Student: The binder covers a mostly helical surface of a phage protein, where hydrophobic side chains lie among polar and charged ones.

The target sequence is: MAKLYTRFEVKGKEYELKYGLEAIELIDENGGPFEFVQKAMQGKIGDFVSVIYYALIHTEQGITRKDVEEEIKRQLASEELSFDDVLKFNKAVVLNSFFFQKTVNKLLASMTEEQKKSFESLYE

The starting minibinder, 87 residues long, is: GEEEIKKLQEKGSREIADEAAEKAGMSEEEKEKLFEQLFAGSIFYQRKIGLKSKREVKQLIAIFRQLALNAVRKGKLKKLAIVLRPQ

Modelled complex:
Amino acid sequence: MAKLYTRFEVKGKEYELKYGLEAIELIDENGGPFEFVQKAMQGKIGDFVSVIYYALIHTEQGITRKDVEEEIKRQLASEELSFDDVLKFNKAVVLNSFFFQKTVNKLLASMTEEQKKSFESLYE
Amino acid sequence: GEEEIKKLQEKGSREIADEAAEKAGMSEEEKEKLFEQLFAGSIFYQRKIGLKSKREVKQLIAIFRQLALNAVRKGKLKKLAIVLRPQ
């Protein structure tokens, strides 16, 4: 069974990853969405903590950044999480997130078939 | 307003073209052509899909940056030109 990159376990529970309004506001205050997307695509472990933490704020379960950091370290040490998994999480959460997906969908809807294929070839 | 959005598109397109040209070793002519494609493409798509805010336009520019850098890395600048071409 392939790993799902839309949910993440922390403090013994698995949660859906998505950027709600508060997460978007924090991203805007901390360098903006351009920088956030760029950093996520580089796949650095330090930035991955932020990718996951912001995606869990919507749960309102009191999950802290430290909780997320400790869980990521645990999963790396146990080999449950690989560096390849980090890149797949970043793609699934950030690139297909609510705050970018609407614009991507509008672009694709406005394109010819040839343009869509070219876009997909470049975006992978 | 509209002038602020156009300046954002121009500045963003210039920055992307400069970055891509540095990584790909483009001539000045190739760099200027890429800038023109990015800038014209950003205006065309912003109008066609109805982006009204600076936030939405910044998202479009971020998508274009990712496409341009990927095109350089993969040697697929022709596909980038196809995507950016007004239809």
């Amino acid at each position: 069974m392939a790993k799902l990159y839309t949910r993440f376990e922390v403090k013994g529970k698995e949660y859906e990853l998505k950027y709600g309004l508060e997460a978007i506001e924090l991203i805007d205050e901390n360098g903006g969405p351009f920088e956030f997307v760029q950093k996520a695509m580089q796949g650095k472990i330090g930035d991955f903590v932020s990718v996951i933490y912001y995606a869990l704020i919507h749960t309102e379960q009191g999950i802290t950044r430290k909780d997320v950091e400790e869980e990521i370290k645990r999963q790396l040490a146990s080999e449950e999480l690989s560096f390849d998994d980090v890149l797949k999480f970043n793609k699934a959460v950030v690139l297909n997130s609510f705050f970018f997906q609407k614009t991507v969908n509008k672009l694709l809807a406005s394109m010819t078939e040839e343009q869509k294929k070219s876009f997909e070839s470049l975006y992978e | 307003g509209e002038e602020e959005i156009k300046k954002l598109q121009e500045k963003g397109s210039r920055e992307i073209a400069d970055e891509a040209a540095e990584k790909a070793g483009m001539s000045e002519e190739e760099k200027e052509k890429l800038f023109e494609q990015l800038f014209a493409g950003s205006i065309f798509y912003q109008r066609k899909i109805g982006l009204k805010s600076k936030r939405e336009v910044k998202q479009l520019i971020a998508i274009f940056r990712q496409l341009a850098l990927n095109a350089v890395r993969k040697g697929k600048l022709k596909k980038l030109a196809i995507v950016l071409r007004p239809q």

How do they meet?

Tutor: Binder helix 3 crosses target F34, F100, L107 and F119, while helices 2 and 4 cover neighboring patches. Every structure and outcome here is computed, and none comes from measurement.

Student: In binder helix 2, I49 touches target K106 and L107. What does I49K do?

Tutor: It ranks lower, so the starting design remains the current lead. The lysine touches target K106 and S110, and binder Y45 and K48 lose their hydrogen bonds to the target. Repulsion from target K106 may contribute.

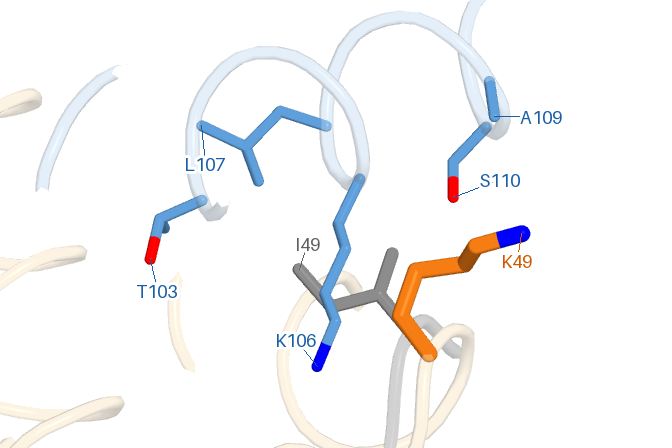
Binder I49K, with the old side chain gray, the new one orange, and target residues including K106, L107 and S110 blue. These views use one predicted model apiece and draw its polar contacts as dashes; the description keeps to bonds found in a majority of the models.

Student: What about R65Q in helix 3, where arginine rests against target Q38?

Tutor: It is predicted to be tolerated, with no real gain, and is not kept. Glutamine adds a hydrogen bond to the backbone of target Q38, which may merely replace one to water.

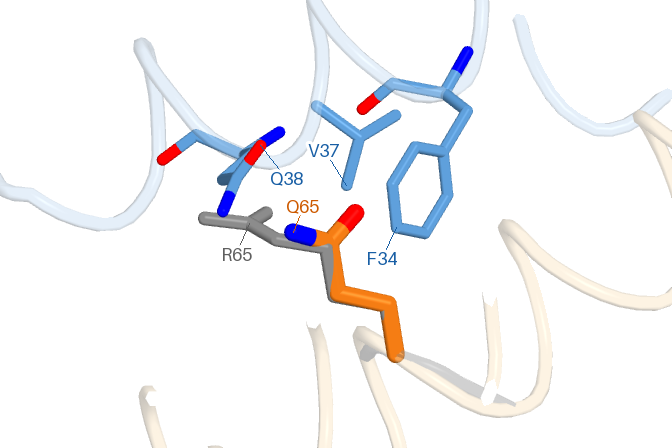
Binder R65Q near target F34, V37 and Q38, with the old binder laid onto the new pose.

Student: A variant combines L60Y, L67K and Q87I. In helix 3, L60 meets target L107 and L67 meets target F119, L122 and Y123; terminal Q87 touches target T112.

Tutor: It ranks far lower and is dropped. No reliable binding arrangement emerges. Burying lysine in a hydrophobic patch is a plausible cause, though the substitutions cannot be separated.

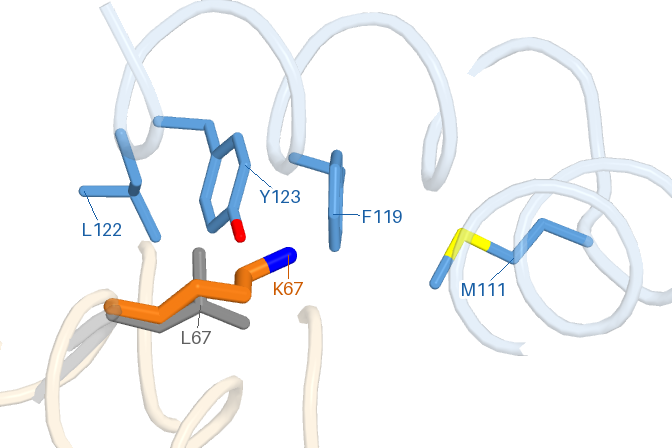
Binder L67K near target F119, L122 and Y123, with the variant laid onto the earlier pose.

Student: How about K58Q, L80V and Q87N? The originals, in helix 3, helix 4 and the tail, touch target F34, L122 and T112, respectively.

Tutor: The ranking hardly moves, so none is kept. Binder N87 hydrogen-bonds to target S110 and Q115, Q58 shifts to target P33, and the shorter V80 scarcely reaches target L122. Gains and losses may cancel.

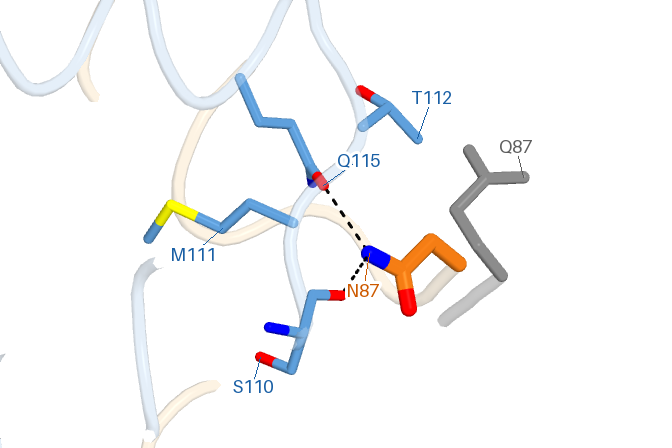
Binder Q87N beside target S110, T112 and Q115.

Student: Consider Q59T, R65L and L67V in helix 3. Binder Q59 touches target F100 and hydrogen-bonds to F99 and T103; R65 meets target Q38, and L67 the target's F119 patch.

Tutor: The modelled interaction gets stronger, making this the current lead. Threonine touches target F100 and T103 without those hydrogen bonds, leucine spans target F34, V37 and Q38, and valine preserves the old contacts. Broader hydrophobic coverage may explain the combined gain.

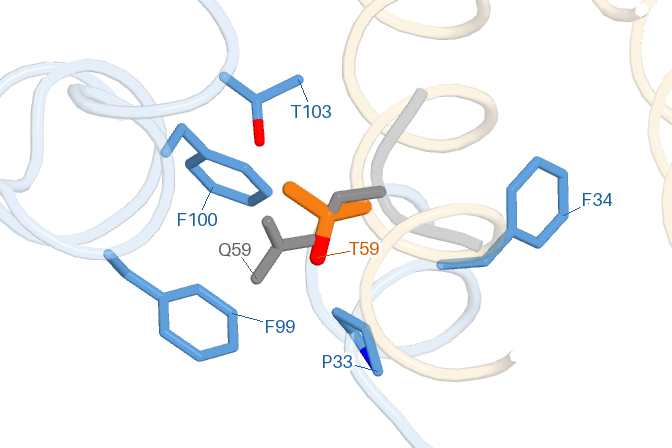
Binder Q59T beside target F99, F100 and T103.

Student: Back in helix 2, what if I49Q replaces the isoleucine against target K106 and L107?

Tutor: The variant ranks about level, and isoleucine stays. Glutamine retains only the target K106 contact. Since it loses target L107 just as lysine does, charge looks a likelier explanation for the I49K result.

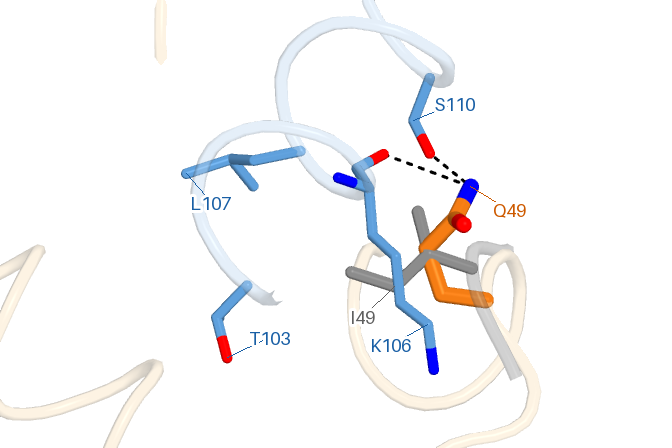
Binder I49Q beside target K106 and L107.

Student: What happens with G12E, K58W and A71W? In helix 1, G12 grazes target F34; in helix 3, K58 now touches target P33 and A71 target L122.

Tutor: This is a much poorer predicted binder, and it is discarded. Its placement is uncertain, so contacts offer no explanation, although two bulky tryptophans could crowd the interface.

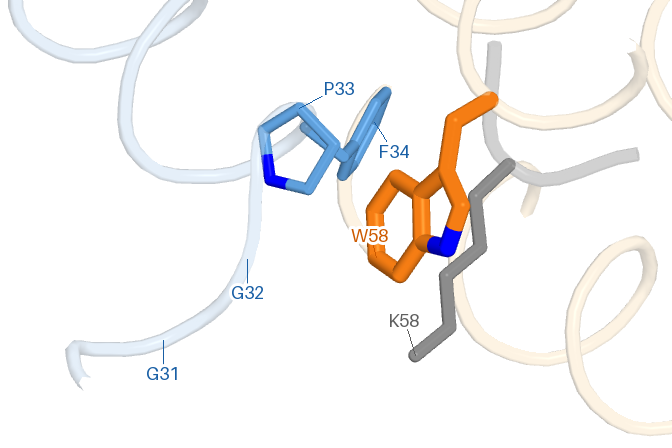
Binder K58W near target P33 and F34.

Student: Take I49Y, I63M and I82S. Binder I49 meets target K106 and L107; I63 in helix 3 nestles among target F100, T103, V104, L107, F119 and Y123; I82 in helix 4 lies along target E114, Q115 and S118.

Tutor: Together they are predicted to be severely damaging, so all three isoleucines stay. The complex cannot be modelled with confidence. Flexible methionine might fill the central pocket poorly, but either companion could be responsible.

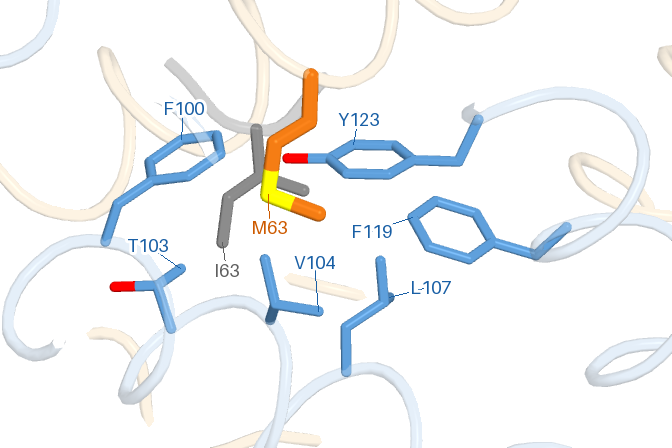
Binder I63M among target F100, V104, L107 and F119.

Student: In helix 3, Q66 touches target V37, M41, L95 and Y123. How does Q66Y fare?

Tutor: It ranks higher and becomes the current lead. Tyrosine keeps target M41, L95 and Y123 and exchanges V37 for K91. Its broad ring probably fills this largely nonpolar site better than an amide.

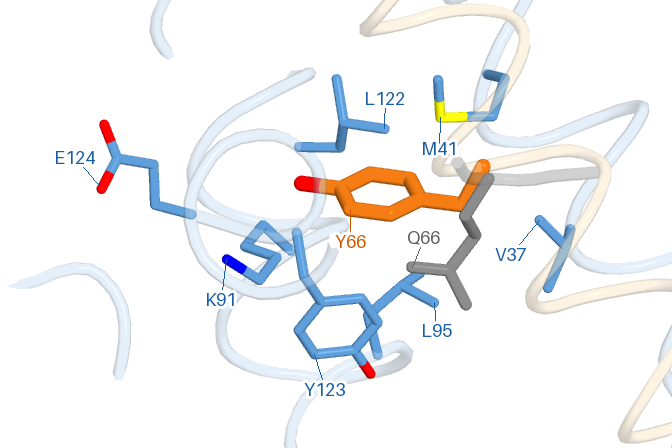
Binder Q66Y among target M41, K91, L95 and Y123.

Student: And E56K, A71Y and I82V? In helix 3, E56 forms a salt bridge with target K106 and A71 touches target L122; binder I82 borders target E114, Q115 and S118.

Tutor: The modelled interaction gets much weaker, and the current lead stands. Valine keeps the old contacts and tyrosine adds a hydrogen bond to target S118, but binder K56 has no stable partner and K74 loses its bond to target S121. The broken salt bridge is one suspect.

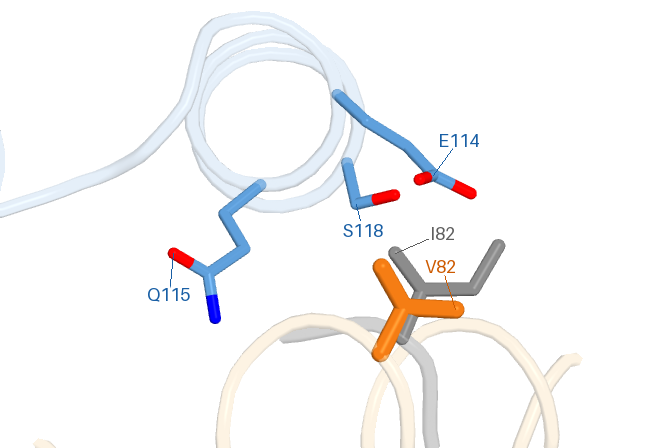
Binder I82V beside target E114, Q115 and S118.

Student: What of Y45H, A71M and K76L? In helix 2, Y45 touches target L107 and M111 and hydrogen-bonds to Q115. Binder A71 and loop residue K76 meet target L122, with K76 also bonding to target S121.

Tutor: That variant ranks far lower and is set aside. Histidine keeps target L107 and bonds to S110 but loses M111 and Q115. Methionine adds target S118, while leucine makes no lasting contact. Losses at both positions 45 and 76 may matter.

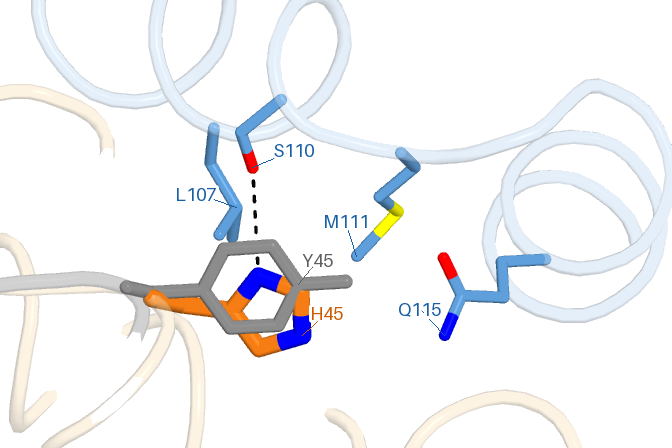
Binder Y45H near target L107, S110, M111 and Q115.

Student: Suppose helix 3 takes Y66M, N70S and R73E. Binder Y66 sits among target M41, K91, L95 and Y123, N70 bonds to the target L122 backbone, and R73 just brushes target L87.

Tutor: The result is a poorer predicted binder, so none carries forward. Serine and glutamate gain a hydrogen bond and a salt bridge to target K91, but methionine loses target Y123, and binder K74 approaches the like-charged K91. Those costs may outweigh the new bonds.

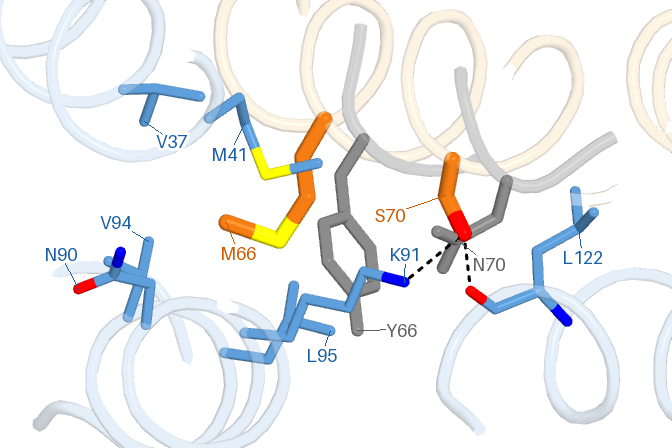
Binder Y66M and N70S near target M41, K91, L95 and L122.

Student: In helix 3, R55 forms a salt bridge with target D28 and touches F99. What follows from R55E?

Tutor: It is predicted to be damaging, and arginine stays. Glutamate holds neither contact, probably because it is shorter and shares the aspartate's negative charge.

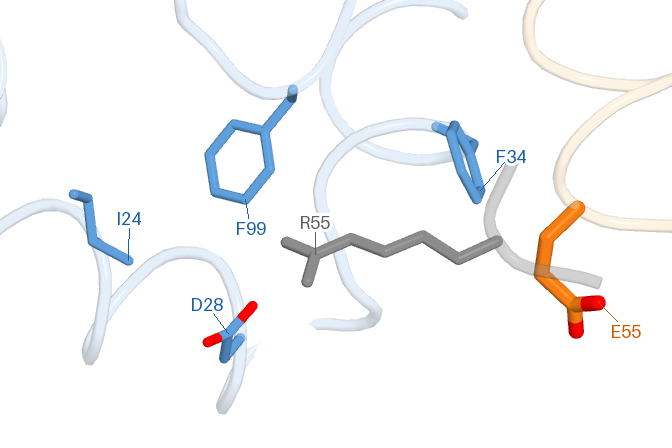
Binder R55E near target D28 and F99.

Student: How does L60I compare, given that this helix 3 leucine rests on target L107?

Tutor: It ranks lower, so leucine remains. Isoleucine keeps target L107 and adds T103, so the contacts do not explain the drop. Branching close to the backbone may suit this helix less well.

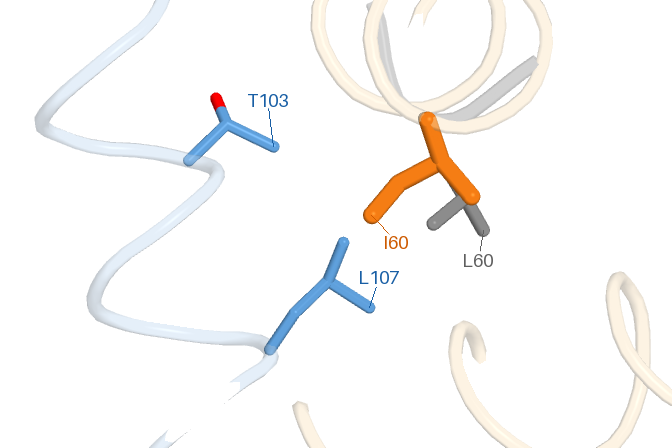
Binder L60I beside target T103 and L107.

Student: Another variant has Y45F, E56K and I63R. Binder Y45 bonds to target Q115, E56 pairs with target K106, and I63 fills the central hydrophobic pocket.

Tutor: It is a far poorer predicted binder and is not kept. No trustworthy arrangement appears. Arginine would bring charge into a nonpolar pocket, but removing the tyrosine hydroxyl and the salt bridge could also contribute.

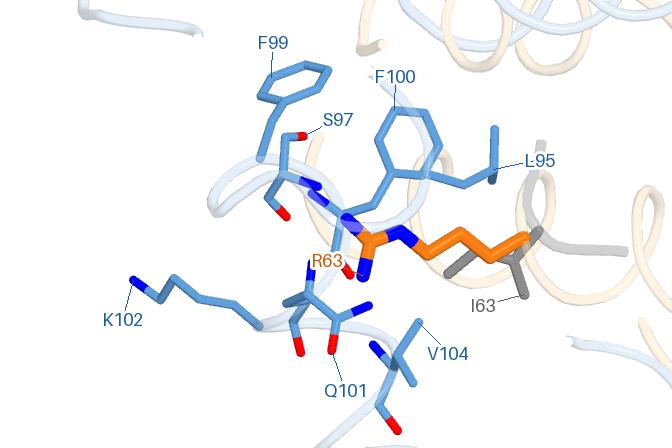
Binder I63R near target L95, F100 and V104, with the variant laid onto the earlier pose.

Student: What about G1S, K58Q and K79E? Binder G1 has no stable target contact, K58 touches target P33, and K79 in helix 4 touches target S118 and L122 and bonds to S121.

Tutor: This ranks higher and becomes the current lead. Serine stays free, glutamine keeps target P33, and glutamate keeps target S118 and L122. Elsewhere, binder K74 gains a salt bridge to target E124, and binder E15 a hydrogen bond to target Q38. The benefit may be indirect, and no substitution can be credited alone.

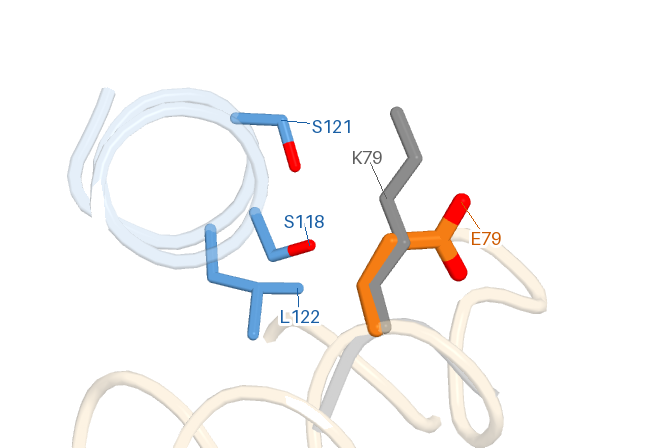
Binder K79E beside target S118, S121 and L122.

Student: Consider L65F, L69M and I82L. In helix 3, L65 covers target F34, V37 and Q38 and L69 touches target M41; binder I82 lines target E114, Q115 and S118.

Tutor: The modelled interaction is essentially unchanged, so the current lead stays. Phenylalanine additionally reaches target M41, methionine keeps that same residue, and leucine loses target S118. These sites seem to allow some variation in hydrophobic shape.

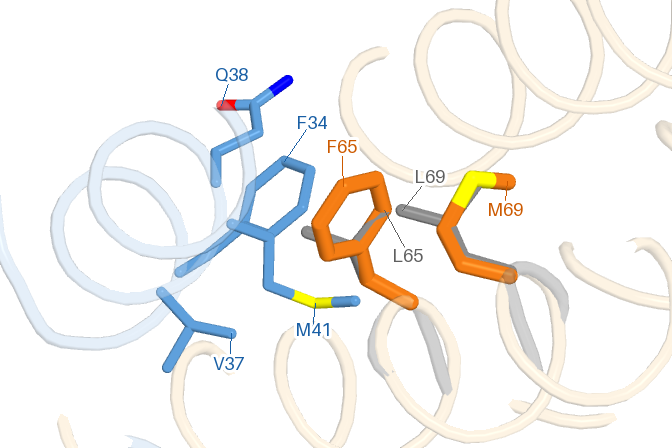
Binder L65F and L69M beside target F34, V37, Q38 and M41.

Student: And Y66N, L69R and K74I in helix 3? Binder Y66 contacts target M41, K91, L95, Y123 and the E124 backbone, L69 touches target M41, and K74 pairs with target E124.

Tutor: The modelled interaction gets weaker, and the variant is dropped. Asparagine retains only target M41, arginine adds a bond to that residue's backbone, and isoleucine cannot form the salt bridge. Losing both the ring and the charge pair plausibly explains the decline.

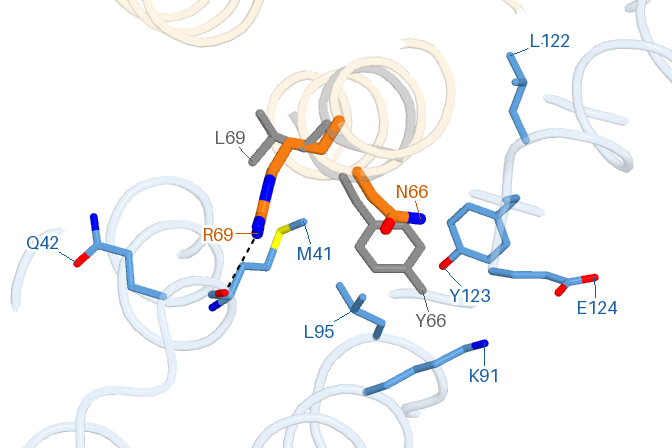
Binder Y66N and L69R near target M41, L95, Y123 and E124.

Student: Which design is best overall?

Tutor: The one carrying G1S, K58Q, Q59T, R65L, Q66Y, L67V and K79E. It ranks far higher than the start, and its interface is predicted with confidence.

Its sequence is: SEEEIKKLQEKGSREIADEAAEKAGMSEEEKEKLFEQLFAGSIFYQRKIGLKSKREVQTLIAIFLYVALNAVRKGKLKELAIVLRPQ

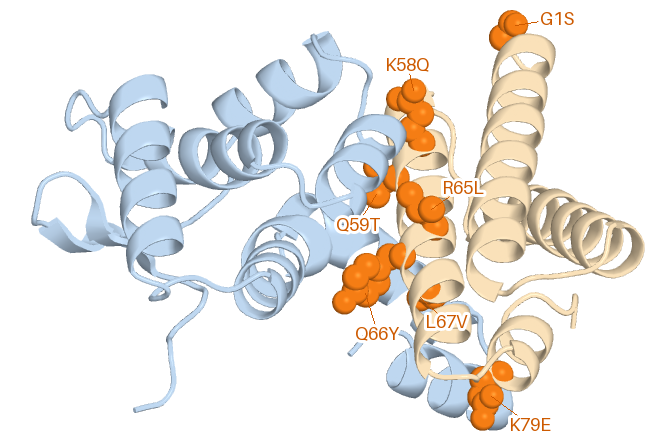
The final complex, with the target pale blue, the binder pale orange, and side chains that differ from the start as orange spheres.

Student: What does this target want from a binder?

Tutor: The predictions favor a hydrophobic face on helix 3: leucine at 60 against target L107, isoleucine at 63 in the central pocket, leucine or phenylalanine at 65 over target F34 and V37, tyrosine at 66 by target L95 and Y123, and a compact nonpolar residue at 67. Around it, they favor binder R55, E56 and K74 opposite target D28, K106 and E124, with binder Y45 and the helix 4 backbone bonding to target Q115.

Single substitutions support binder R55, L60 and Y66 most directly; the other preferences rest on contacts and combined changes. The predictions argue against reversing the paired charges, placing lysine at 49, or putting charge at 63 or 67. They also suggest that an extra hydrogen bond seldom makes up for lost hydrophobic fit.